An arginine on a beta strand, with an aromatic neighbour further along the same strand, marks this site on an HxlR family transcriptional regulator from Alphaproteobacteria. Around it lie more basic side chains and a proline-rich loop. The binder is a helical miniprotein of 64 residues. All structures here are computed, and every verdict on binding comes from a prediction of the interface, not a measurement.

Target sequence: MNVTNKTLLPECEVDLLLRKLMSKWTAHILWILLMHGEQRFGYLRKQLVYVSPKVLTDRLRMLEDEGYVVRTFVAQVPPKVSYRLSDRGAEIAKIVHQLVELAAELPDISRS

Starting binder: GDEEVLKVVKLFKTKEELVDFIMDNMEDFFLKLEDGEGNPAYLLRKFSKKELEEMVFKWLKKEQ

The two are predicted to dock like this:
Amino acid sequence: MNVTNKTLLPECEVDLLLRKLMSKWTAHILWILLMHGEQRFGYLRKQLVYVSPKVLTDRLRMLEDEGYVVRTFVAQVPPKVSYRLSDRGAEIAKIVHQLVELAAELPDISRS
Amino acid sequence: GDEEVLKVVKLFKTKEELVDFIMDNMEDFFLKLEDGEGNPAYLLRKFSKKELEEMVFKWLKKEQ
């Protein structure tokens, strides 16, 4: 019986990944960046009307740390910070978009 | 250096310009706020222009 194998469960790793990607606002951020391209923090904040700036920052930091979003500091005058999808982030965002399209096609509750 | 950063900070002529810059670009500022502290721009307006300039100065040095 391998107890240590149970305590290092792959389910915990999958669960953590899914919690990160499916957490509130995360999929919506990825989708906005897919549809509208590179955007500043202020734009994202306005599009996600009910998100607090603290939560938005936390989500963007997580997405950057996981390699789904790229933060760019442009040393212009005045300086600008913006966010775009990485290639990997775009792959995930396309899956999110497919889920959105599928959900729009499922009127099961109103069935015959 | 410090001289280049000070030139950028001096481009902001009003307190509102500093508030807008912080709200648009300095996302790390918001990690220290608690949810439910109200509108972050309102909190920033409680600081003097000089205090906001110092916040922007420190942030620009870090991004450098």

The first design replaces binder Glu27 with Asp in helix 3, and Met55 with Ile and Trp59 with Ser in helix 5. Predicted binding is about the same. Asp27 keeps the salt bridge to target Arg71 and adds one to target Arg61, but Ser59 gives up the tryptophan's contact with target Phe73 and Val81. Position 55 has no lasting contact either way. Gains and losses may cancel, and the starting design stays.

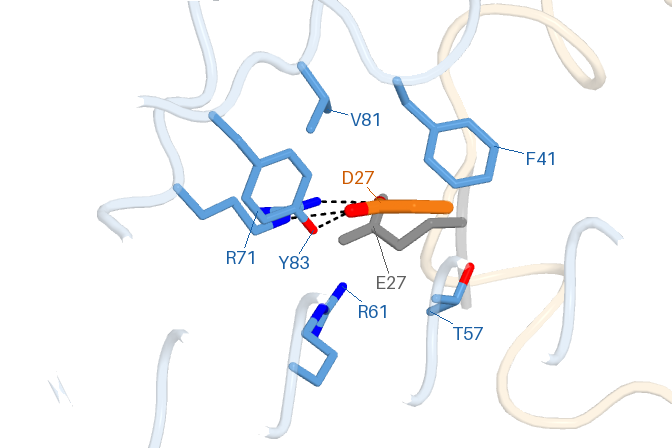
Binder Glu27 to Asp near target Arg61, Arg71 and Tyr83, with the old side chain gray, the new one orange and target residues blue. Only one of the repeated predictions is pictured each time, with dashes for its possible hydrogen bonds; some don't hold up in repeat predictions, and the text doesn't count them.

Next come Asp28 to Glu and Phe30 to Asn in helix 3, with Leu33 to Phe in the following loop. The design ranks lower, and the model cannot place it reliably. Asp28 had paired with target Arg61, and Phe30 had rested against target Phe41 and Pro53. A small polar asparagine is a poor substitute on that hydrophobic patch, though the three replacements cannot be separated.

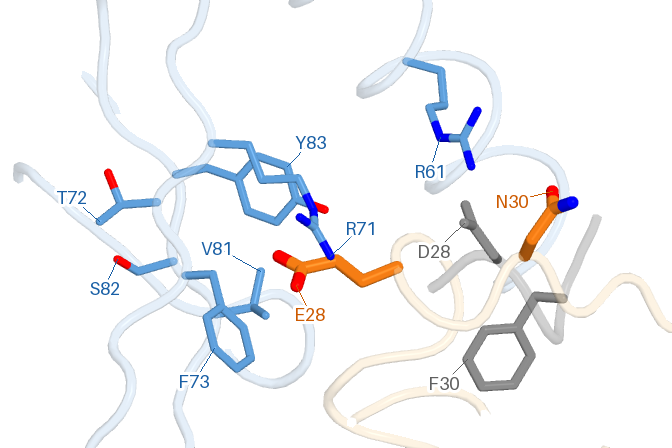
Asp28 to Glu and Phe30 to Asn, laid onto the earlier pose, with target Arg61, Arg71 and Phe73.

With Asp24 to Ala in helix 2 and Pro40 to Phe in helix 4, the binder is less likely to bind, by the model. Its position on the target becomes uncertain. Asp24 had only grazed the target around Arg40 and Arg45, while Pro40 had sat against target Pro53, where a phenyl ring may not fit.

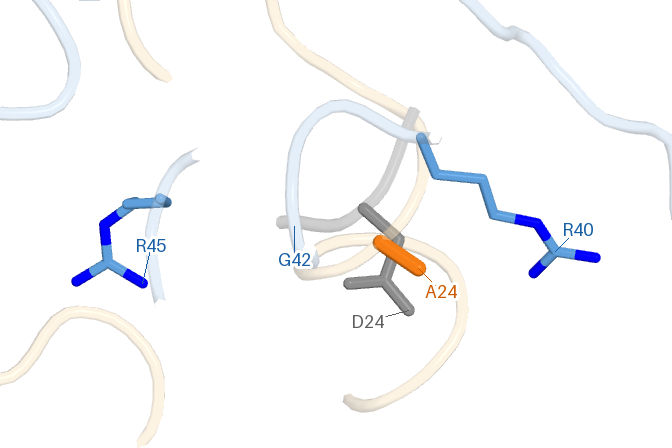
Asp24 to Ala beside target Arg40, Gly42 and Arg45.

Replacing Glu63 with Trp, in helix 5, gives weaker predicted binding. The glutamate had formed a salt bridge with target Arg71 while lying against target Phe73. Tryptophan is bulky and uncharged, and no dependable complex emerges, which suggests that the charge pair matters more than extra aromatic surface.

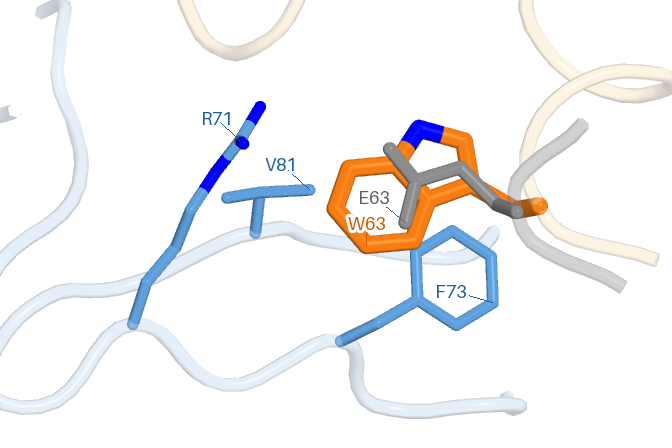
Glu63 to Trp with target Arg71, Phe73 and Val81.

Glu27 to Asp, now alone, raises predicted affinity and gives the best design so far. The shorter acid pairs with both Arg61 and Arg71 of the target, where glutamate paired only with Arg71, and it keeps the hydrogen bonds to target Thr57 and Tyr83. The first design's other replacements therefore seem to have offset this gain, most plausibly through the loss of Trp59.

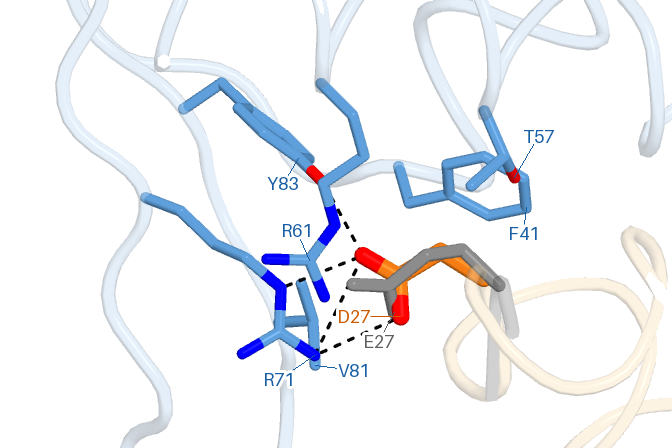
Glu27 to Asp among target Thr57, Arg61, Arg71 and Tyr83.

On this background, Glu34 to Asp and Glu37 to Arg in the loop after helix 3 join Ala41 to Glu in helix 4. The design ranks far lower. None of the original residues had a lasting contact with the target, and the new complex is too uncertain to read, so contacts do not explain the drop.

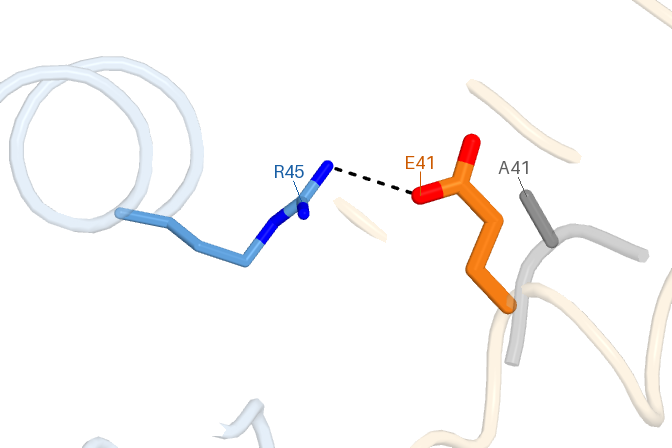
Ala41 to Glu near target Arg45.

Asp24 to Ala returns, this time with Gln64 to Ala at the binder's C terminus, and predicted binding is much weaker. In the best design so far, Asp24 forms salt bridges with target Arg45 and Lys46 and a backbone hydrogen bond with target Gly42, whereas Gln64 only brushes target Phe73. The variant has no trustworthy placement. Removing the acid is the likelier cause, although it is not tested alone.

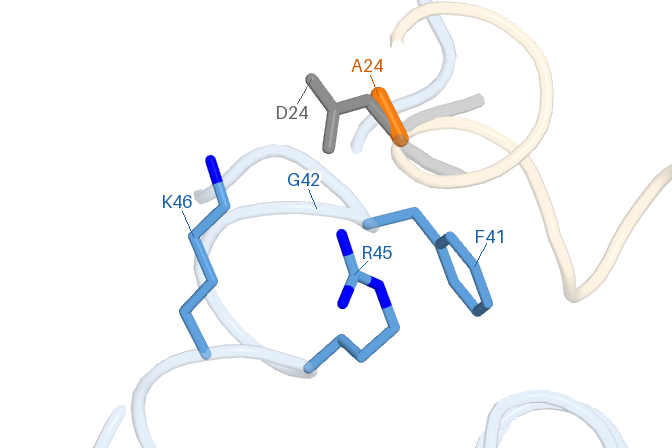
Asp24 to Ala, laid onto the earlier pose, with target Gly42, Arg45 and Lys46.

The next design combines Leu31 to Ala in helix 3, Gly38 to Leu in the following loop and Ala41 to Glu. It is more likely to bind, by the model, and becomes the best design so far. Ala31 largely lets go of target Thr57 and Asp58, but two previously idle positions engage. Leu38 lies against target Ser52 and hydrogen-bonds through its backbone to target Arg45, which also forms a salt bridge with Glu41. Binder Asp35 gains a backbone hydrogen bond to target Ser52, while Met23 and Asp27 lose some contact. The smaller residue at 31 may let the loop settle closer, but credit belongs to the set.

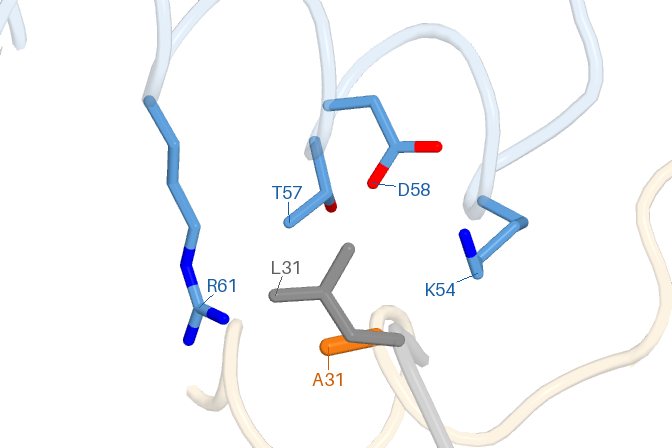
Leu31 to Ala facing target Lys54, Thr57, Asp58 and Arg61.

With Leu11 to Thr in helix 1 and Asp35 to Glu in the loop after helix 3, predicted affinity is higher, and both are carried forward. Thr11 touches target Val77 as leucine did. Glu35 keeps the backbone bond to target Ser52 and trades a salt bridge with target Lys54 for close contact with Lys54 and Val55. Its longer side chain may fit that surface better, even with the like charge of target Asp58 still nearby. Neither replacement is tested separately.

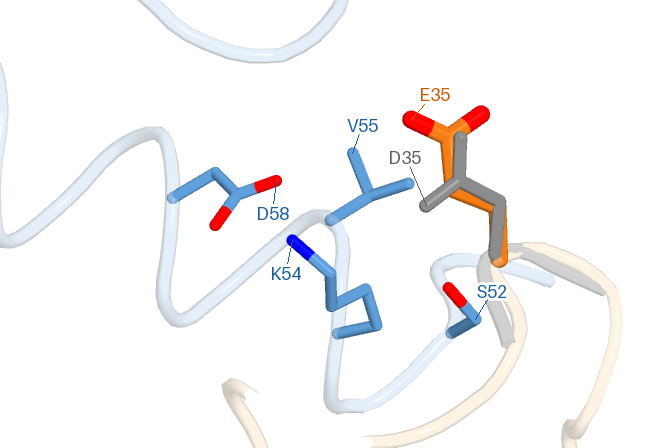
Asp35 to Glu with target Ser52, Lys54, Val55 and Asp58.

Glu37 to Arg, alone, leaves predicted binding essentially unchanged and is not kept. Both residues merely skim target Ser52 and Pro53, which probably explains why this loop position tolerates a reversal of charge.

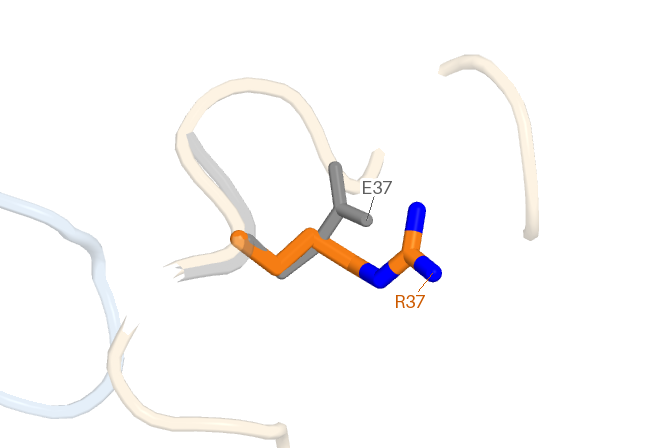
Glu37 to Arg, with no target residue near enough to draw.

When Pro40 becomes Ala, the design ranks lower. Alanine hardly reaches target Pro53, against which the proline ring had nestled. Binder Glu41 also loses its salt bridge to target Arg45, and Asp24 its hydrogen bond to target Gly42. Proline may both fill this spot and hold its neighbours in place, a reading consistent with the earlier design carrying Phe40.

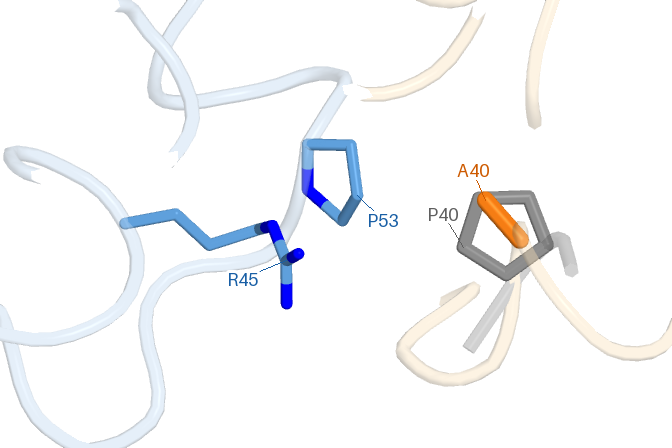
Pro40 to Ala beside target Arg45 and Pro53.

Glu63 to Lys together with Gln64 to Tyr lowers predicted affinity. Lys63 still lies against target Phe73 but puts a positive charge beside target Arg71, where there had been a salt bridge. Tyr64 gains contact with target Phe73 and Ala75, apparently too little to compensate.

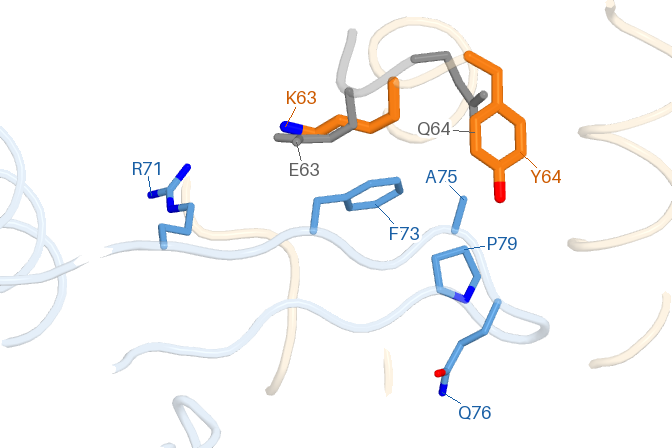
Glu63 to Lys and Gln64 to Tyr with target Arg71, Phe73 and Ala75.

After Glu34 to Asp, the design ranks about level with the best so far, which stays. Either acid has only a glancing contact with target Lys54. Binder Phe30 slips off target Thr57 at no evident cost. Like Arg37, Asp34 is tolerated alone on this background, so the earlier drop with both remains unexplained.

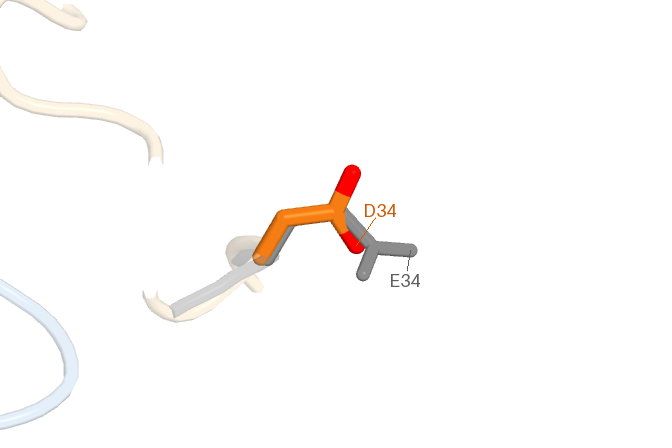
Glu34 to Asp, with no target residue within drawing range.

Shortening two acids, Glu37 to Asp and Glu63 to Asp, makes the binder far less likely to bind, by the model. Position 37 stays at the fringe of the interface. Asp63 still touches target Phe73 but no longer pairs with target Arg71. This points to reach as well as charge being needed at 63, although the two replacements come together.

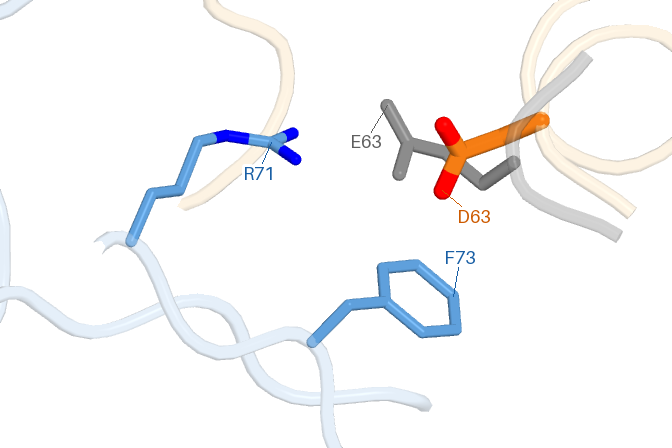
Glu63 to Asp with target Arg71 and Phe73.

In helix 2, Phe21 to Tyr and Met23 to Arg give much weaker predicted binding. Tyr21 stays against target Pro78 and Pro79 and even adds a hydrogen bond to the Pro79 backbone. Arg23, like the methionine, makes little contact, but it brings positive charge toward a basic region. Nearby, binder Asp24 exchanges its bond to target Gly42 for a backbone bond to target Phe41, and Asn25 loses close contact with target Val81. These small shifts do not clearly account for so large a drop.

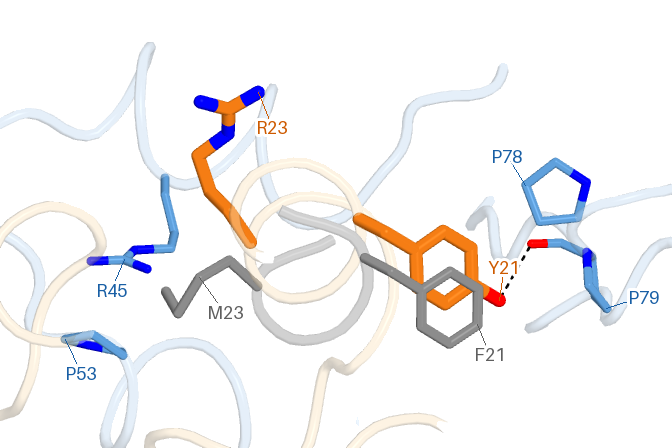
Phe21 to Tyr and Met23 to Arg with target Arg45, Pro53, Pro78 and Pro79.

A design with Phe30 to Lys, Leu33 to Ile and Glu37 to Gln ranks far lower. The binder shifts on the target, none of the new residues holds a contact, and Asp24 and Asn25 lose hydrogen bonds to target Gly42 and Arg40. Of the original three, only Phe30 was well engaged, with target Phe41, Pro53 and Thr57. As with Asn30, losing the ring is the likely cause.

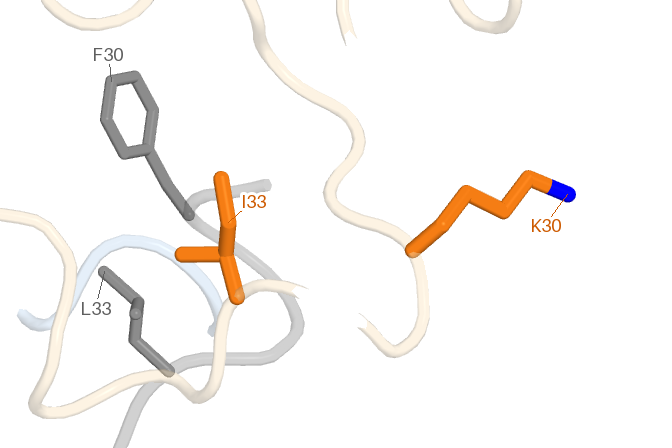
Phe30 to Lys and Leu33 to Ile, with the old binder laid onto the new pose and no target residue close enough to draw.

With Asn25 to Gln in helix 2, Glu41 to Asp and Glu63 to Asn, predicted affinity is far lower. Gln25 keeps the hydrogen bond to the backbone of target Val81 and touches target Lys80, but loses the bond to target Arg40. Asp41 no longer reaches target Arg45, and Asn63 offers target Arg71 a hydrogen bond in place of a salt bridge. Binder Asp27 also loses its pairing with target Arg61, while regaining contact with target Phe41 and Thr57. Several polar links weaken at once, so no single replacement can be blamed.

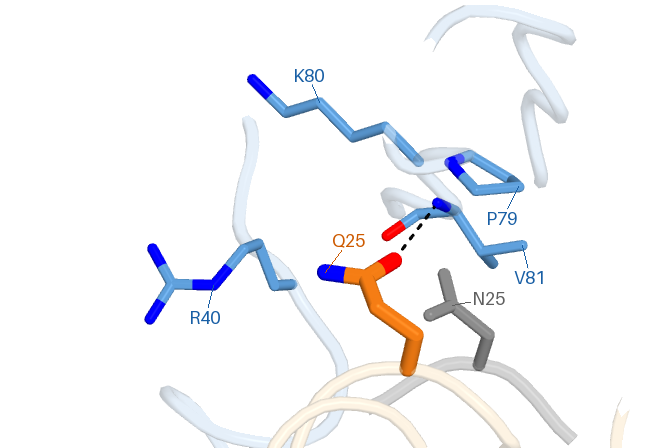
Asn25 to Gln with target Arg40, Pro79, Lys80 and Val81.

The best design overall is the one that added Thr11 and Glu35 to Asp27, Ala31, Leu38 and Glu41. It ranks far higher than the start, and its interface is predicted with confidence.

Final binder: GDEEVLKVVKTFKTKEELVDFIMDNMDDFFAKLEEGELNPEYLLRKFSKKELEEMVFKWLKKEQ

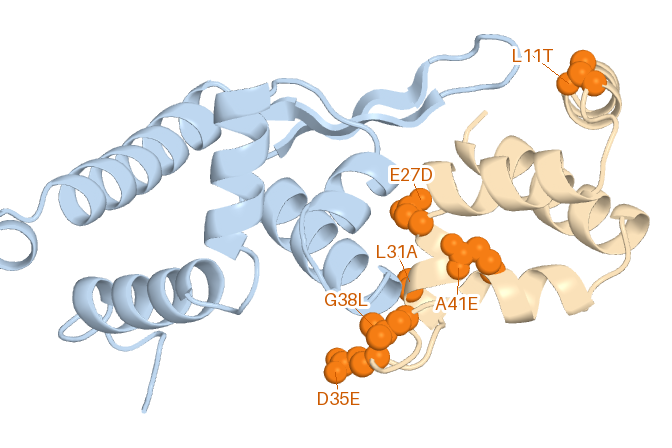
The final complex, with the target pale blue, the binder pale orange and side chains that differ from the start as orange spheres.

Against this target, the predictions favor acids of the right length facing its arginines. These are binder Asp27 between target Arg61 and Arg71, Asp28 at Arg61, and the longer Glu63 at Arg71 and Glu41 at Arg45. Binder Asp24 and Asn25 supply hydrogen bonds to target Gly42, Arg40 and Val81, and the loop carrying Glu35 and Leu38 closes around target Ser52.

The favored design also covers the target's hydrophobic patches. Binder Phe30 and Pro40 meet target Pro53, with Phe30 reaching target Phe41. Binder Trp59 and Leu60 cover target Phe73, while Val8, Thr11, Phe12 and Phe21 line the target loop from Val77 to Pro79. Binder positions 34 and 37 each tolerate the single replacement tried alone there.

The predictions argue against replacing Glu63 or Pro40. With less certainty, since the evidence comes from combined replacements, they also discourage a polar residue at 30, removal of the acid at 24, a shorter acid at 41 and new positive charge beside the target's arginines.